Scientist: The feature that stands out on this target, a TetR family transcriptional regulator from Leucothrix, is a phenylalanine on a helix, touched by both helices of the starting minibinder. Here are the two chains.

Target sequence: MFSEYGYGGASMQLIADIAELPKSNIMYYFKSKKNLYQLILENMLNAWLKAADEFESSDDPKQAISAYVRAKMQFARDRPYGSTVWAKEIMSGAPLLEPSLSESFNQWTFERVAVLEKWKRDGKITISDPNAFLYLIWASTQHYADFKSQLMILNNNKEFTDAEFEAKTQALNQMILSSAGLTSTPP

Starting binder: HKELRREIKELERLRKEYDKMYEAFLKVLLELFDKAEELEEEMEENGGSDDDEDELEELEEEIEEIAEMGMAELIEMLAAIARKQKKIEKMMQ

The predicted pose of the binder on its target:
């Protein structure tokens, strides 16, 4: 429920906050490349971090992991530009990533790893390395944004239709669930 | 019940349209900033012509226009989303 209405909400909150400012203050945000670039990075990370809210509230790893994978794939579909800006910054060694943002990312990651460790201890999933499992999810979902041109080349120079993208989402979700020892339900 | 599902689908459509506009807005602005920055660097290295100065001024004006128009569009779309969200919340009470 929350993920259906909330995972795009970070960009909407930013625009709403800016709209409350006088017009002259609004233009300061968009007259500086530095400010614009920071806004792009912050908004993309915050959107991604919210996508895993099910990890905190769910007793069902299969449902929580599936919801996370689907939300990440939806972001790759809907926010490919923000994803590629983030990826390029990271590949450059993250010289412009603010310390407060990296601290939030570290804390979020630690908390999700703790949830995965608990599920592993409870026998609900079978993964060897919770960090590597998260990295698999990130790499495989963000590929659909960060490597979109390559995927288009392999798809007759066309973007995926909604049906094609849903098929890729289902396939990826099944592979990720299987890697965690979870039984897959056919679509 | 049928009307609730229809309204939820419309909210989803509005959110996707917002995401598309948001992404396009940021991309165009960053590309214009990159172009202006490259021109400034060339002018510093090689001496700027009157044509170079005019081009830089035009880029800066375009950035301002896009920022103002894009923000106005996003604000209007956000208002539509907020109204739809409130309607759905009332229907769920």
């Amino acid at each position: 429920m929350f993920s259906e209405y909330g995972y795009g909400g970070a960009s909407m909150q930013l625009i709403a906050d800016i709209a409350e400012l006088p017009k002259s203050n609004i233009m300061y945000y968009f007259k500086s490349k530095k400010n614009l670039y920071q806004l792009i990075l912050e908004n993309m990370l915050n959107a991604w971090l919210k996508a895993a809210d099910e990890f905190e509230s769910s007793d069902d790893p299969k449902q929580a992991i599936s919801a996370y994978v689907r939300a990440k794939m939806q972001f790759a579909r809907d926010r490919p530009y923000g994803s590629t800006v983030w990826a390029k910054e990271i590949m450059s060694g993250a010289p412009l990533l603010e310390p407060s943002l990296s601290e939030s990312f570290n804390q979020w990651t630690f908390e999700r790893v703790a949830v995965l460790e608990k599920w592993k201890r409870d026998g609900k999933i079978t993964i060897s390395d919770p960090n590597a499992f998260l990295y698999l999810i990130w790499a495989s979902t963000q590929h659909y944004a960060d490597f979109k041109s390559q995927l288009m080349i392999l798809n007759n120079n066309k973007e995926f239709t909604d049906a094609e993208f849903e098929a890729k989402t289902q396939a990826l979700n099944q592979m990720i669930l299987s890697s965690a020892g979870l039984t897959s339900t056919p679509p | 019940h049928k009307e609730l599902r229809r309204e939820i689908k419309e909210l989803e459509r509005l959110r996707k349209e917002y995401d598309k506009m948001y992404e396009a807005f940021l991309k165009v602005l960053l590309e214009l900033f990159d172009k202006a920055e490259e021109l400034e660097e060339e002018m510093e290295e090689n001496g700027g012509s009157d044509d170079d100065e005019d081009e830089l001024e035009e880029l800066e004006e375009e950035i301002e226009e896009i920022a103002e128009m894009g923000m106005a569009e996003l604000i209007e779309m956000l208002a539509a989303i907020a109204r739809k969200q409130k309607k759905i919340e009332k229907m769920m009470q």

Colleague: That phenylalanine is the target's Phe30. In the starting model, the binder's Phe25, Leu29 and Phe33 reach it from helix 1, and Ala67 and Met71 from helix 2. Nearby, the target offers greasy side chains such as Ile15 and Met27, a positive charge at Lys33, and a polar stretch around Arg79, Tyr81 and Gly82. Everything we discuss is computed, not measured: a structure prediction model supplies the complexes, and each effect comes from comparing its interface scores. Whether any of these designs really binds is unknown.

Scientist: Start with helix 1 of the binder. Does Y22L strengthen how the binder is predicted to hold onto the target?

Colleague: Yes, the predicted binding gets stronger, so Leu22 is carried forward. Tyr22 packs against the target's Ser11 and Arg79 and hydrogen-bonds to Asn43. Leu22 gives up that hydrogen bond, keeps touching Asn43 and packs on Ile15. A likely reason is that a purely greasy side chain suits Ile15 better than one carrying a hydroxyl.

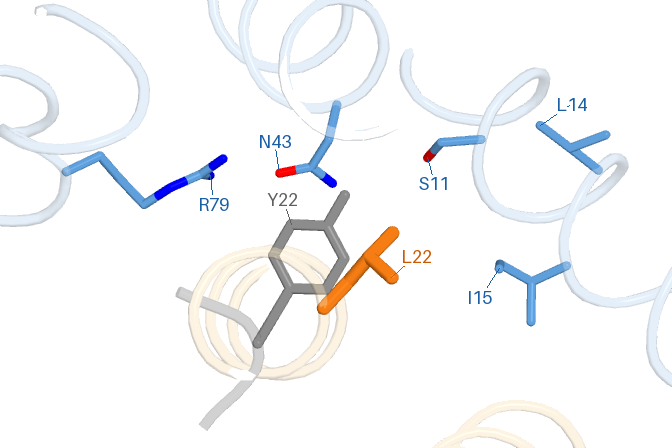
Y22L, with the old side chain in gray, the new one in orange, and target residues including Ile15, Asn43 and Arg79 in blue. The close-ups each come from a single predicted structure, whose polar contacts are dashed; the discussion ignores those that don't recur across predictions.

Scientist: Next, three helix 1 substitutions together: E23S + K27T + L30Y. Would they disrupt the predicted binding?

Colleague: Yes, severely, by the prediction, so the running best stays as it is. There, Glu23 packs on the target's Arg79 and Tyr81, pairs its charge with Arg79 and hydrogen-bonds to the backbone of Gly82. Lys27 lies on Tyr81, and Leu30 packs on Lys33 and Leu36. The model can't place the triple variant reliably, so there are no new contacts to read. Losing two charged side chains may hurt, but the three changes can't be told apart.

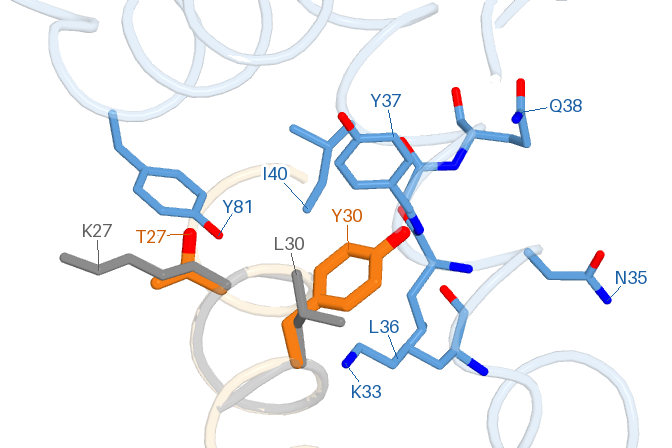
L30Y and K27T, laid onto the earlier design's pose, near target residues including Lys33, Leu36 and Tyr81.

Scientist: Take position 27 alone, then. Would the K27V variant bind the target less well than the running best?

Colleague: Yes, far less well, according to the model, and Lys27 stays. Oddly, Val27 still packs on the target's Tyr81. Around it, the binder's Glu23 trades its packing on Tyr81 for Gly82, and Leu26 loses Leu36. Valine is shorter and has no charge, which may be what costs it, though these modest shifts don't explain so large a drop.

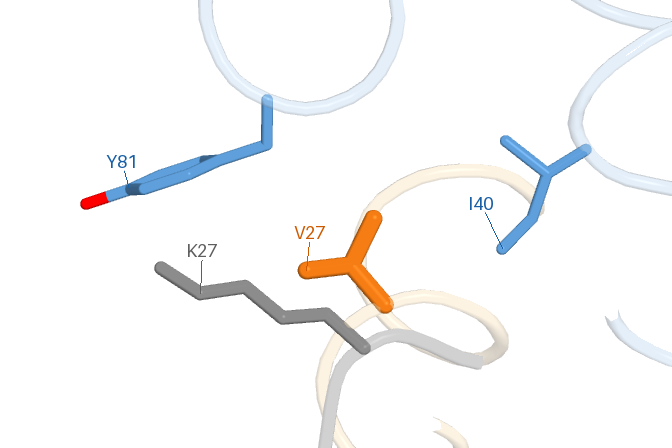
K27V beside the target's Ile40 and Tyr81.

Scientist: Now the neighbouring acid by itself. Does E23D strengthen the predicted hold on the target?

Colleague: Yes, binding is predicted to improve, and Asp23 joins Leu22 in the running best. Asp23 still packs on the target's Arg79 and Tyr81. The salt bridge with Arg79 is gone, but the side chain now hydrogen-bonds to the backbone of both Tyr81 and Gly82, where Glu23 reached only Gly82. Perhaps the shorter acid simply fits this spot better. The whole pose also shifts: Lys16 settles on Gln74 and Asp19 on Arg79, while Leu22 loses its contacts with Ile15 and Asn43. The gain may not all come from position 23 itself.

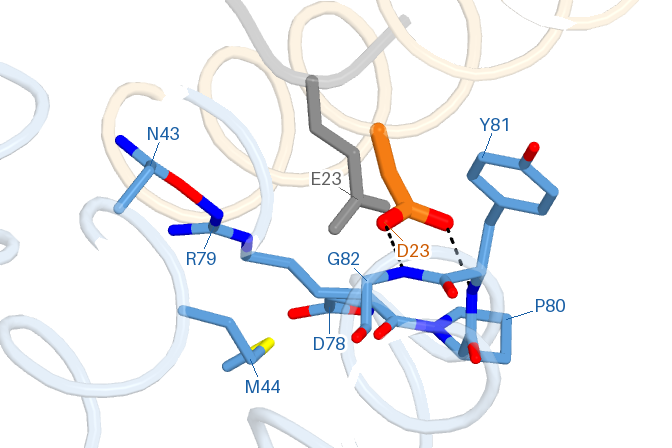
E23D near target residues including Arg79, Tyr81 and Gly82.

Scientist: Over to helix 2, close to the binder's end. Would M91L disrupt the predicted binding?

Colleague: No, binding looks undisturbed in the prediction, and Met91 is kept. Neither side chain has a steady contact with the target, so swapping one greasy residue for another has little to act on.

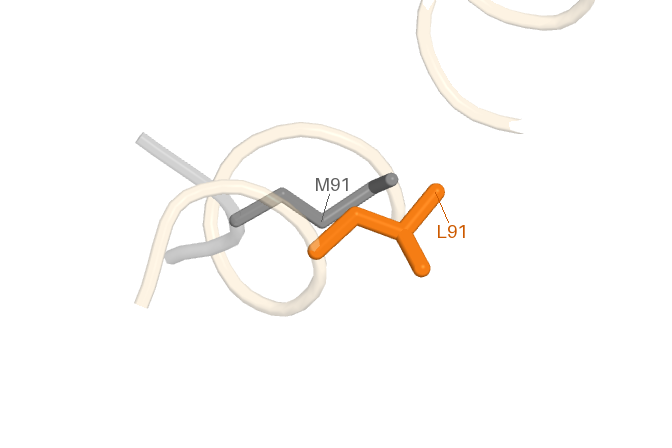
M91L, with no target residue close enough to be drawn.

Scientist: Further up helix 2, would the E64M variant be expected to bind less well than the running best?

Colleague: No, about as well, so Glu64 remains. Glu64 packs on the target's Met27, and Met64 does the same. The binder's Glu68 also picks up Met27. Methionine should suit a greasy neighbour, yet the extra contact brings no predicted gain.

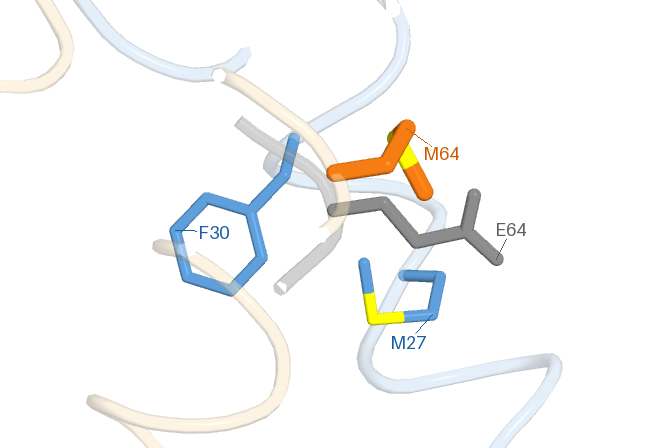
E64M near the target's Met27 and Phe30.

Scientist: Here is a bulkier set: D23W + F25Y + A82W. Does it strengthen the predicted binding?

Colleague: No, the prediction is much weaker binding, and all three are dropped. Trp23 packs on the target's Ile40, Asn43, Met44, Arg79 and Gly82, but loses Tyr81 and both backbone hydrogen bonds. Tyr25 no longer touches Phe30, which Phe25 did. Trp82, on helix 2, only grazes Leu14, where Ala82 had no steady contact. The pose moves as well: Lys16 leaves Gln74, and Asp19 leaves Arg79. Tryptophan can't replace the acid's charge, a plausible part of the loss, but no single substitution can be blamed.

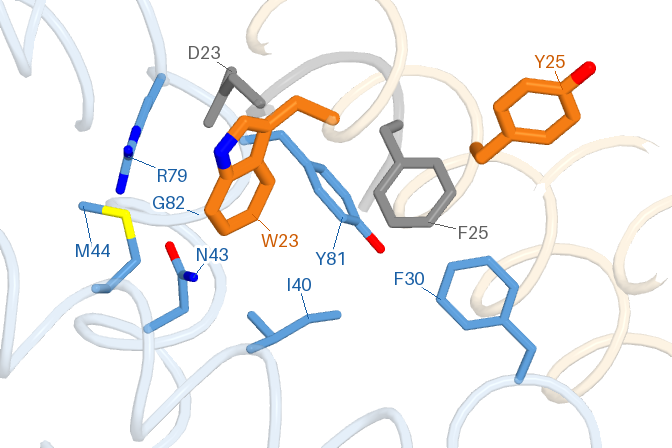
D23W and F25Y near target residues including Phe30, Asn43, Arg79 and Tyr81.

Scientist: Near the start of helix 1, would K16H disrupt the predicted binding?

Colleague: No, the model sees it as undisturbed, and Lys16 stays. Lys16 packs on the target's Gln74. His16 turns to Asp78 instead, packing on it and hydrogen-bonding to it. One polar contact seems to stand in for another.

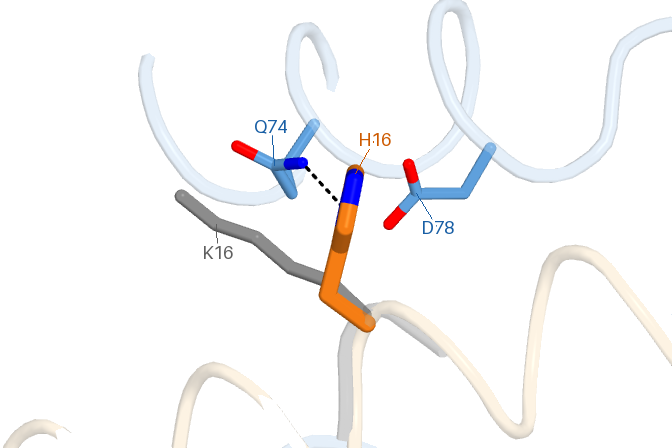
K16H near the target's Gln74 and Asp78.

Scientist: What about L74I on helix 2? Would that variant be predicted to bind less well than the running best?

Colleague: No, about as well, so Leu74 is kept. In the current pose neither side chain makes a steady contact with the target. The two are also alike in size and greasiness, so a level result is unsurprising.

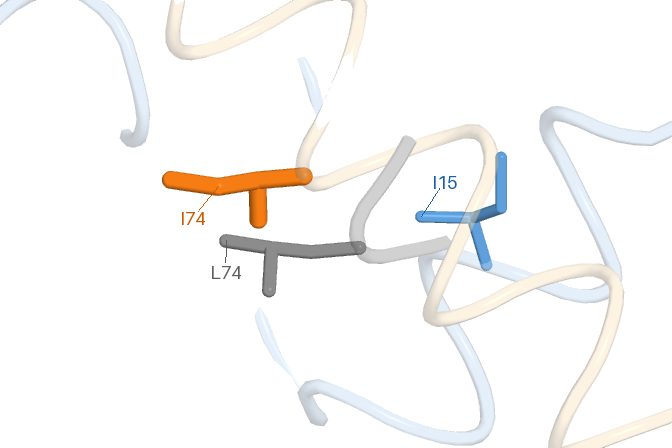
L74I, with the target's Ile15 nearby.

Scientist: Back to position 16, this time cut short. Does K16A strengthen the predicted hold?

Colleague: No, predicted binding stays roughly where it was, and Lys16 is retained. Ala16 only brushes Gln74 and Asp78 on the target, while the binder's Asp23 gains a salt bridge with Arg79. With lysine, histidine and alanine all level, this position probably carries little of the predicted binding.

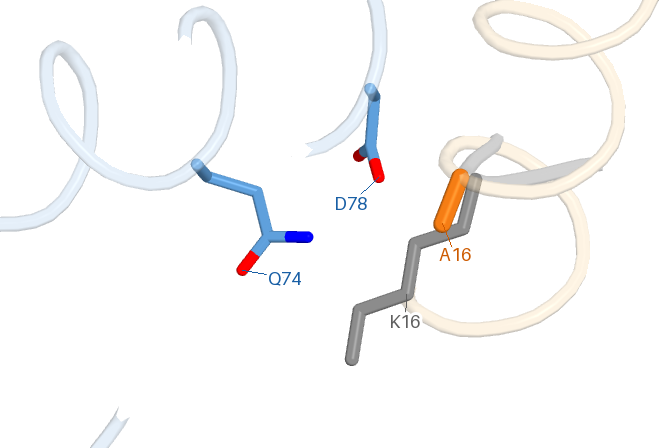
K16A near the target's Gln74 and Asp78.

Scientist: Late in helix 2, would the charge swap E89K disrupt the predicted binding?

Colleague: No, it's expected to make no real difference, and Glu89 stays. Glu89 has no steady contact, and Lys89 just skims the target's Tyr5. Arg15 of the binder gains a hydrogen bond to the backbone of Tyr5, without a visible benefit. The site is probably too marginal for its charge to matter.

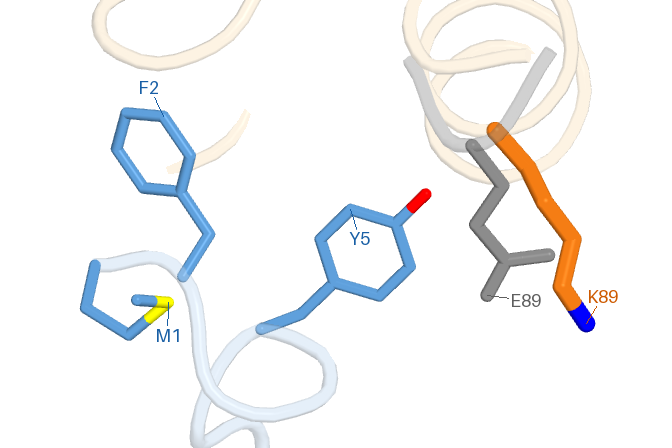
E89K near the target's Met1, Phe2 and Tyr5.

Scientist: Would the L11F variant, at the start of helix 1, be predicted to bind less well than the running best?

Colleague: No, about as well, and Leu11 is kept. Leu11 has no steady contact in the running best, whereas Phe11 packs on the target's Tyr5. Two aromatic side chains meeting sounds favourable, but the model gives it no added value.

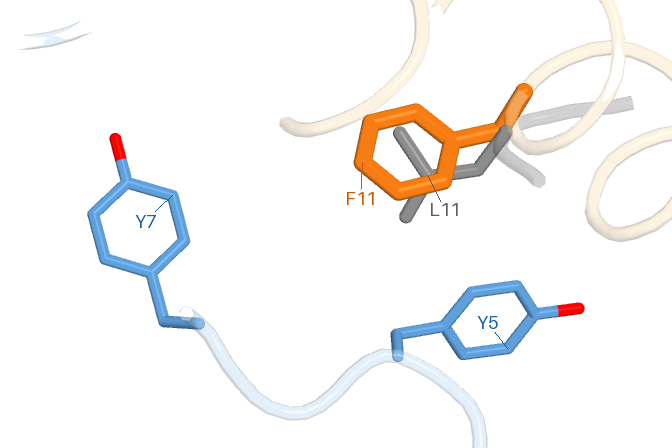
L11F near the target's Tyr5 and Tyr7.

Scientist: Now a spot on helix 2 that faces Phe30. Does A67V strengthen the predicted binding?

Colleague: No, it stays about level in the prediction, so Ala67 remains. Both side chains pack on the target's Met27 and Phe30. Elsewhere, Arg15 gains Met12, Leu22 regains Ile15, and Asp23 pairs with Arg79. Valine's small increase in greasy bulk seems to be tolerated, not rewarded.

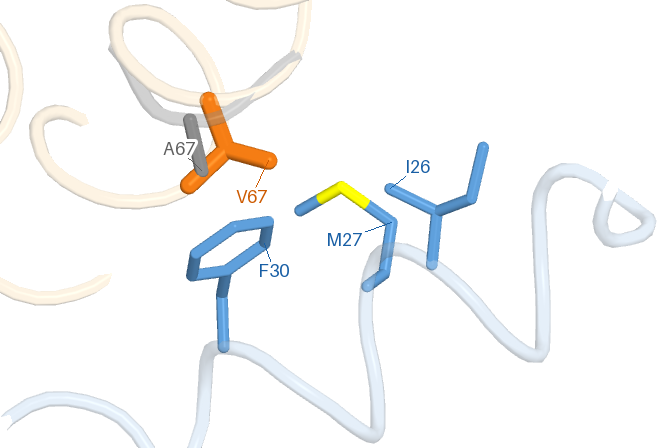
A67V near the target's Ile26, Met27 and Phe30.

Scientist: Another set of three, spanning both helices: L30M + F33H + E68L. Would it disrupt the predicted binding?

Colleague: No, it's predicted to enhance binding, and all three are carried forward. Leu30 packs on the target's Lys33, Leu36, Ile40 and Tyr81; Met30 keeps all but Ile40 and adds Tyr37. Phe33 packs on Phe30, Lys31, Ser32, Lys33 and Leu36. His33 keeps the middle three and hydrogen-bonds to the backbone of Phe30. On helix 2, Glu68 touches only Lys23, while Leu68 also reaches Met27, a natural match for a greasy side chain. Leu22 packs on Ile15 again too. The gain belongs to the set, since nothing here separates the three.

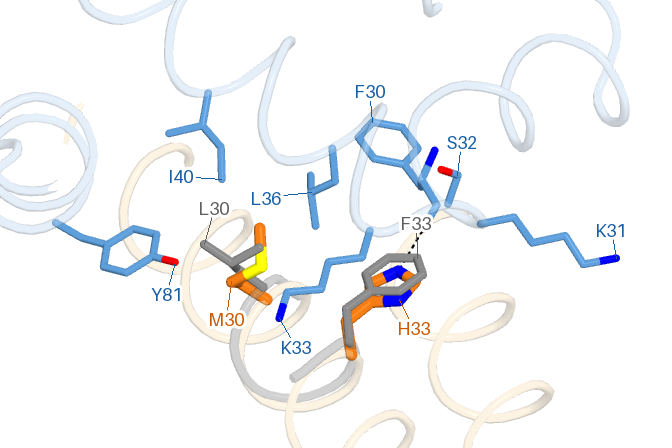
F33H and L30M near target residues including Phe30, Lys33, Leu36 and Tyr81.

Scientist: On helix 1, would the K20R variant be predicted to bind less well than the running best?

Colleague: No, about as well, so Lys20 stays. Lys20 packs on the target's Asp78, and Arg20 does the same while adding a salt bridge. Both are positively charged beside an acid, which may be why little changes.

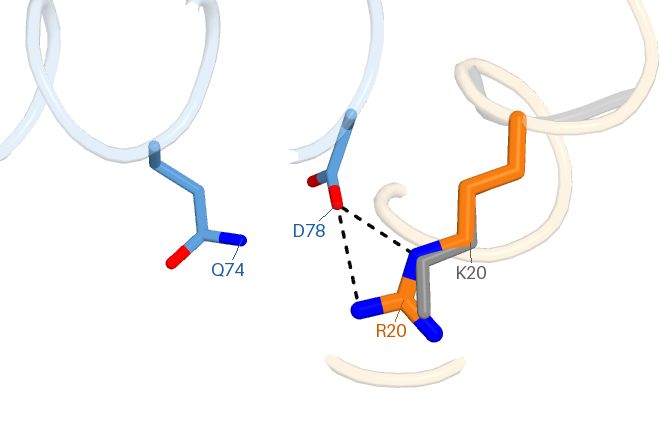
K20R near the target's Gln74 and Asp78.

Scientist: And position 27 again, with K27R. Does that strengthen the predicted binding?

Colleague: No, the model puts it roughly level, and Lys27 is kept. Either side chain packs on the target's Tyr81. Arginine keeps the length and positive charge that valine lacks, which fits the different predictions for K27R and K27V.

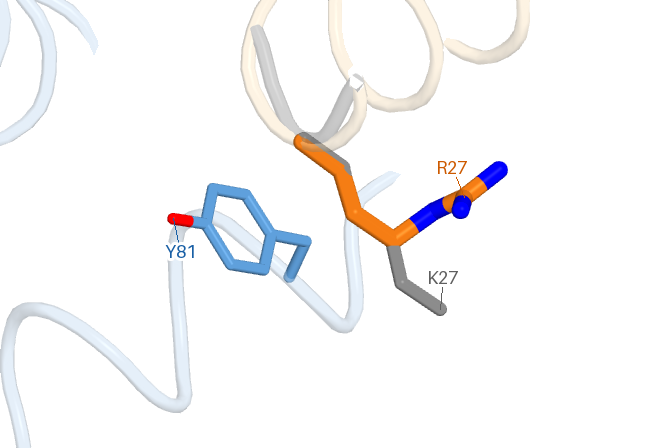
K27R beside the target's Tyr81.

Scientist: Which design comes out on top overall?

Colleague: The one combining Y22L, E23D and the set L30M + F33H + E68L. It is predicted to bind far better than the starting design.

Best design: HKELRREIKELERLRKEYDKMLDAFLKVLMELHDKAEELEEEMEENGGSDDDEDELEELEEEIEEIALMGMAELIEMLAAIARKQKKIEKMMQ

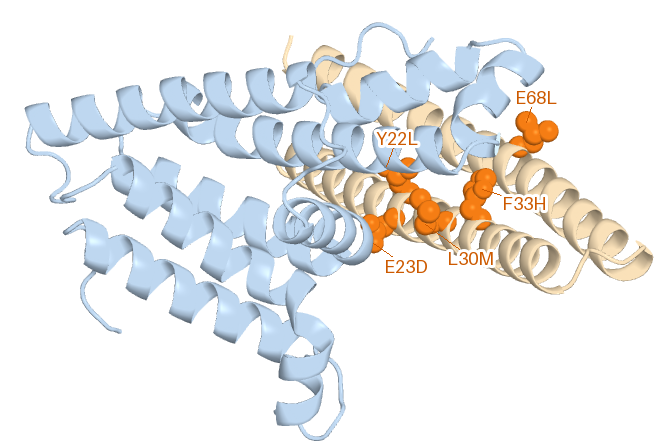
The whole final complex, with the target in pale blue, the binder in pale orange, and the side chains that differ from the start as orange spheres.

Scientist: So what does this target want from a binder?

Colleague: The predictions favor a greasy core with charged and polar contacts around it. At 22, they prefer leucine to tyrosine. At 23, they favor a short acid that hydrogen-bonds to the backbone of the target's Tyr81 and Gly82; serine and tryptophan appear there only in sets that fare badly. At 27, keep a long, positively charged side chain on Tyr81 and avoid valine, the clearest single warning here.

Methionine at 30, histidine at 33 and leucine at 68 are favored as a set, with their separate shares unknown. Phe25 is worth keeping against Phe30, though tyrosine was tried there only in company. Ala67 can become valine without predicted harm. Met71, Ile75 and Leu78 supply greasy contacts on helix 2, while Asp34 and Glu37 pair with the target's Lys33; none of these five was varied, so their importance is inferred from contacts alone.

Positions 11, 16, 20, 64, 74, 89 and 91 look tolerant of the changes tried. The broader caution is that an added contact, even a salt bridge, often brings no predicted gain.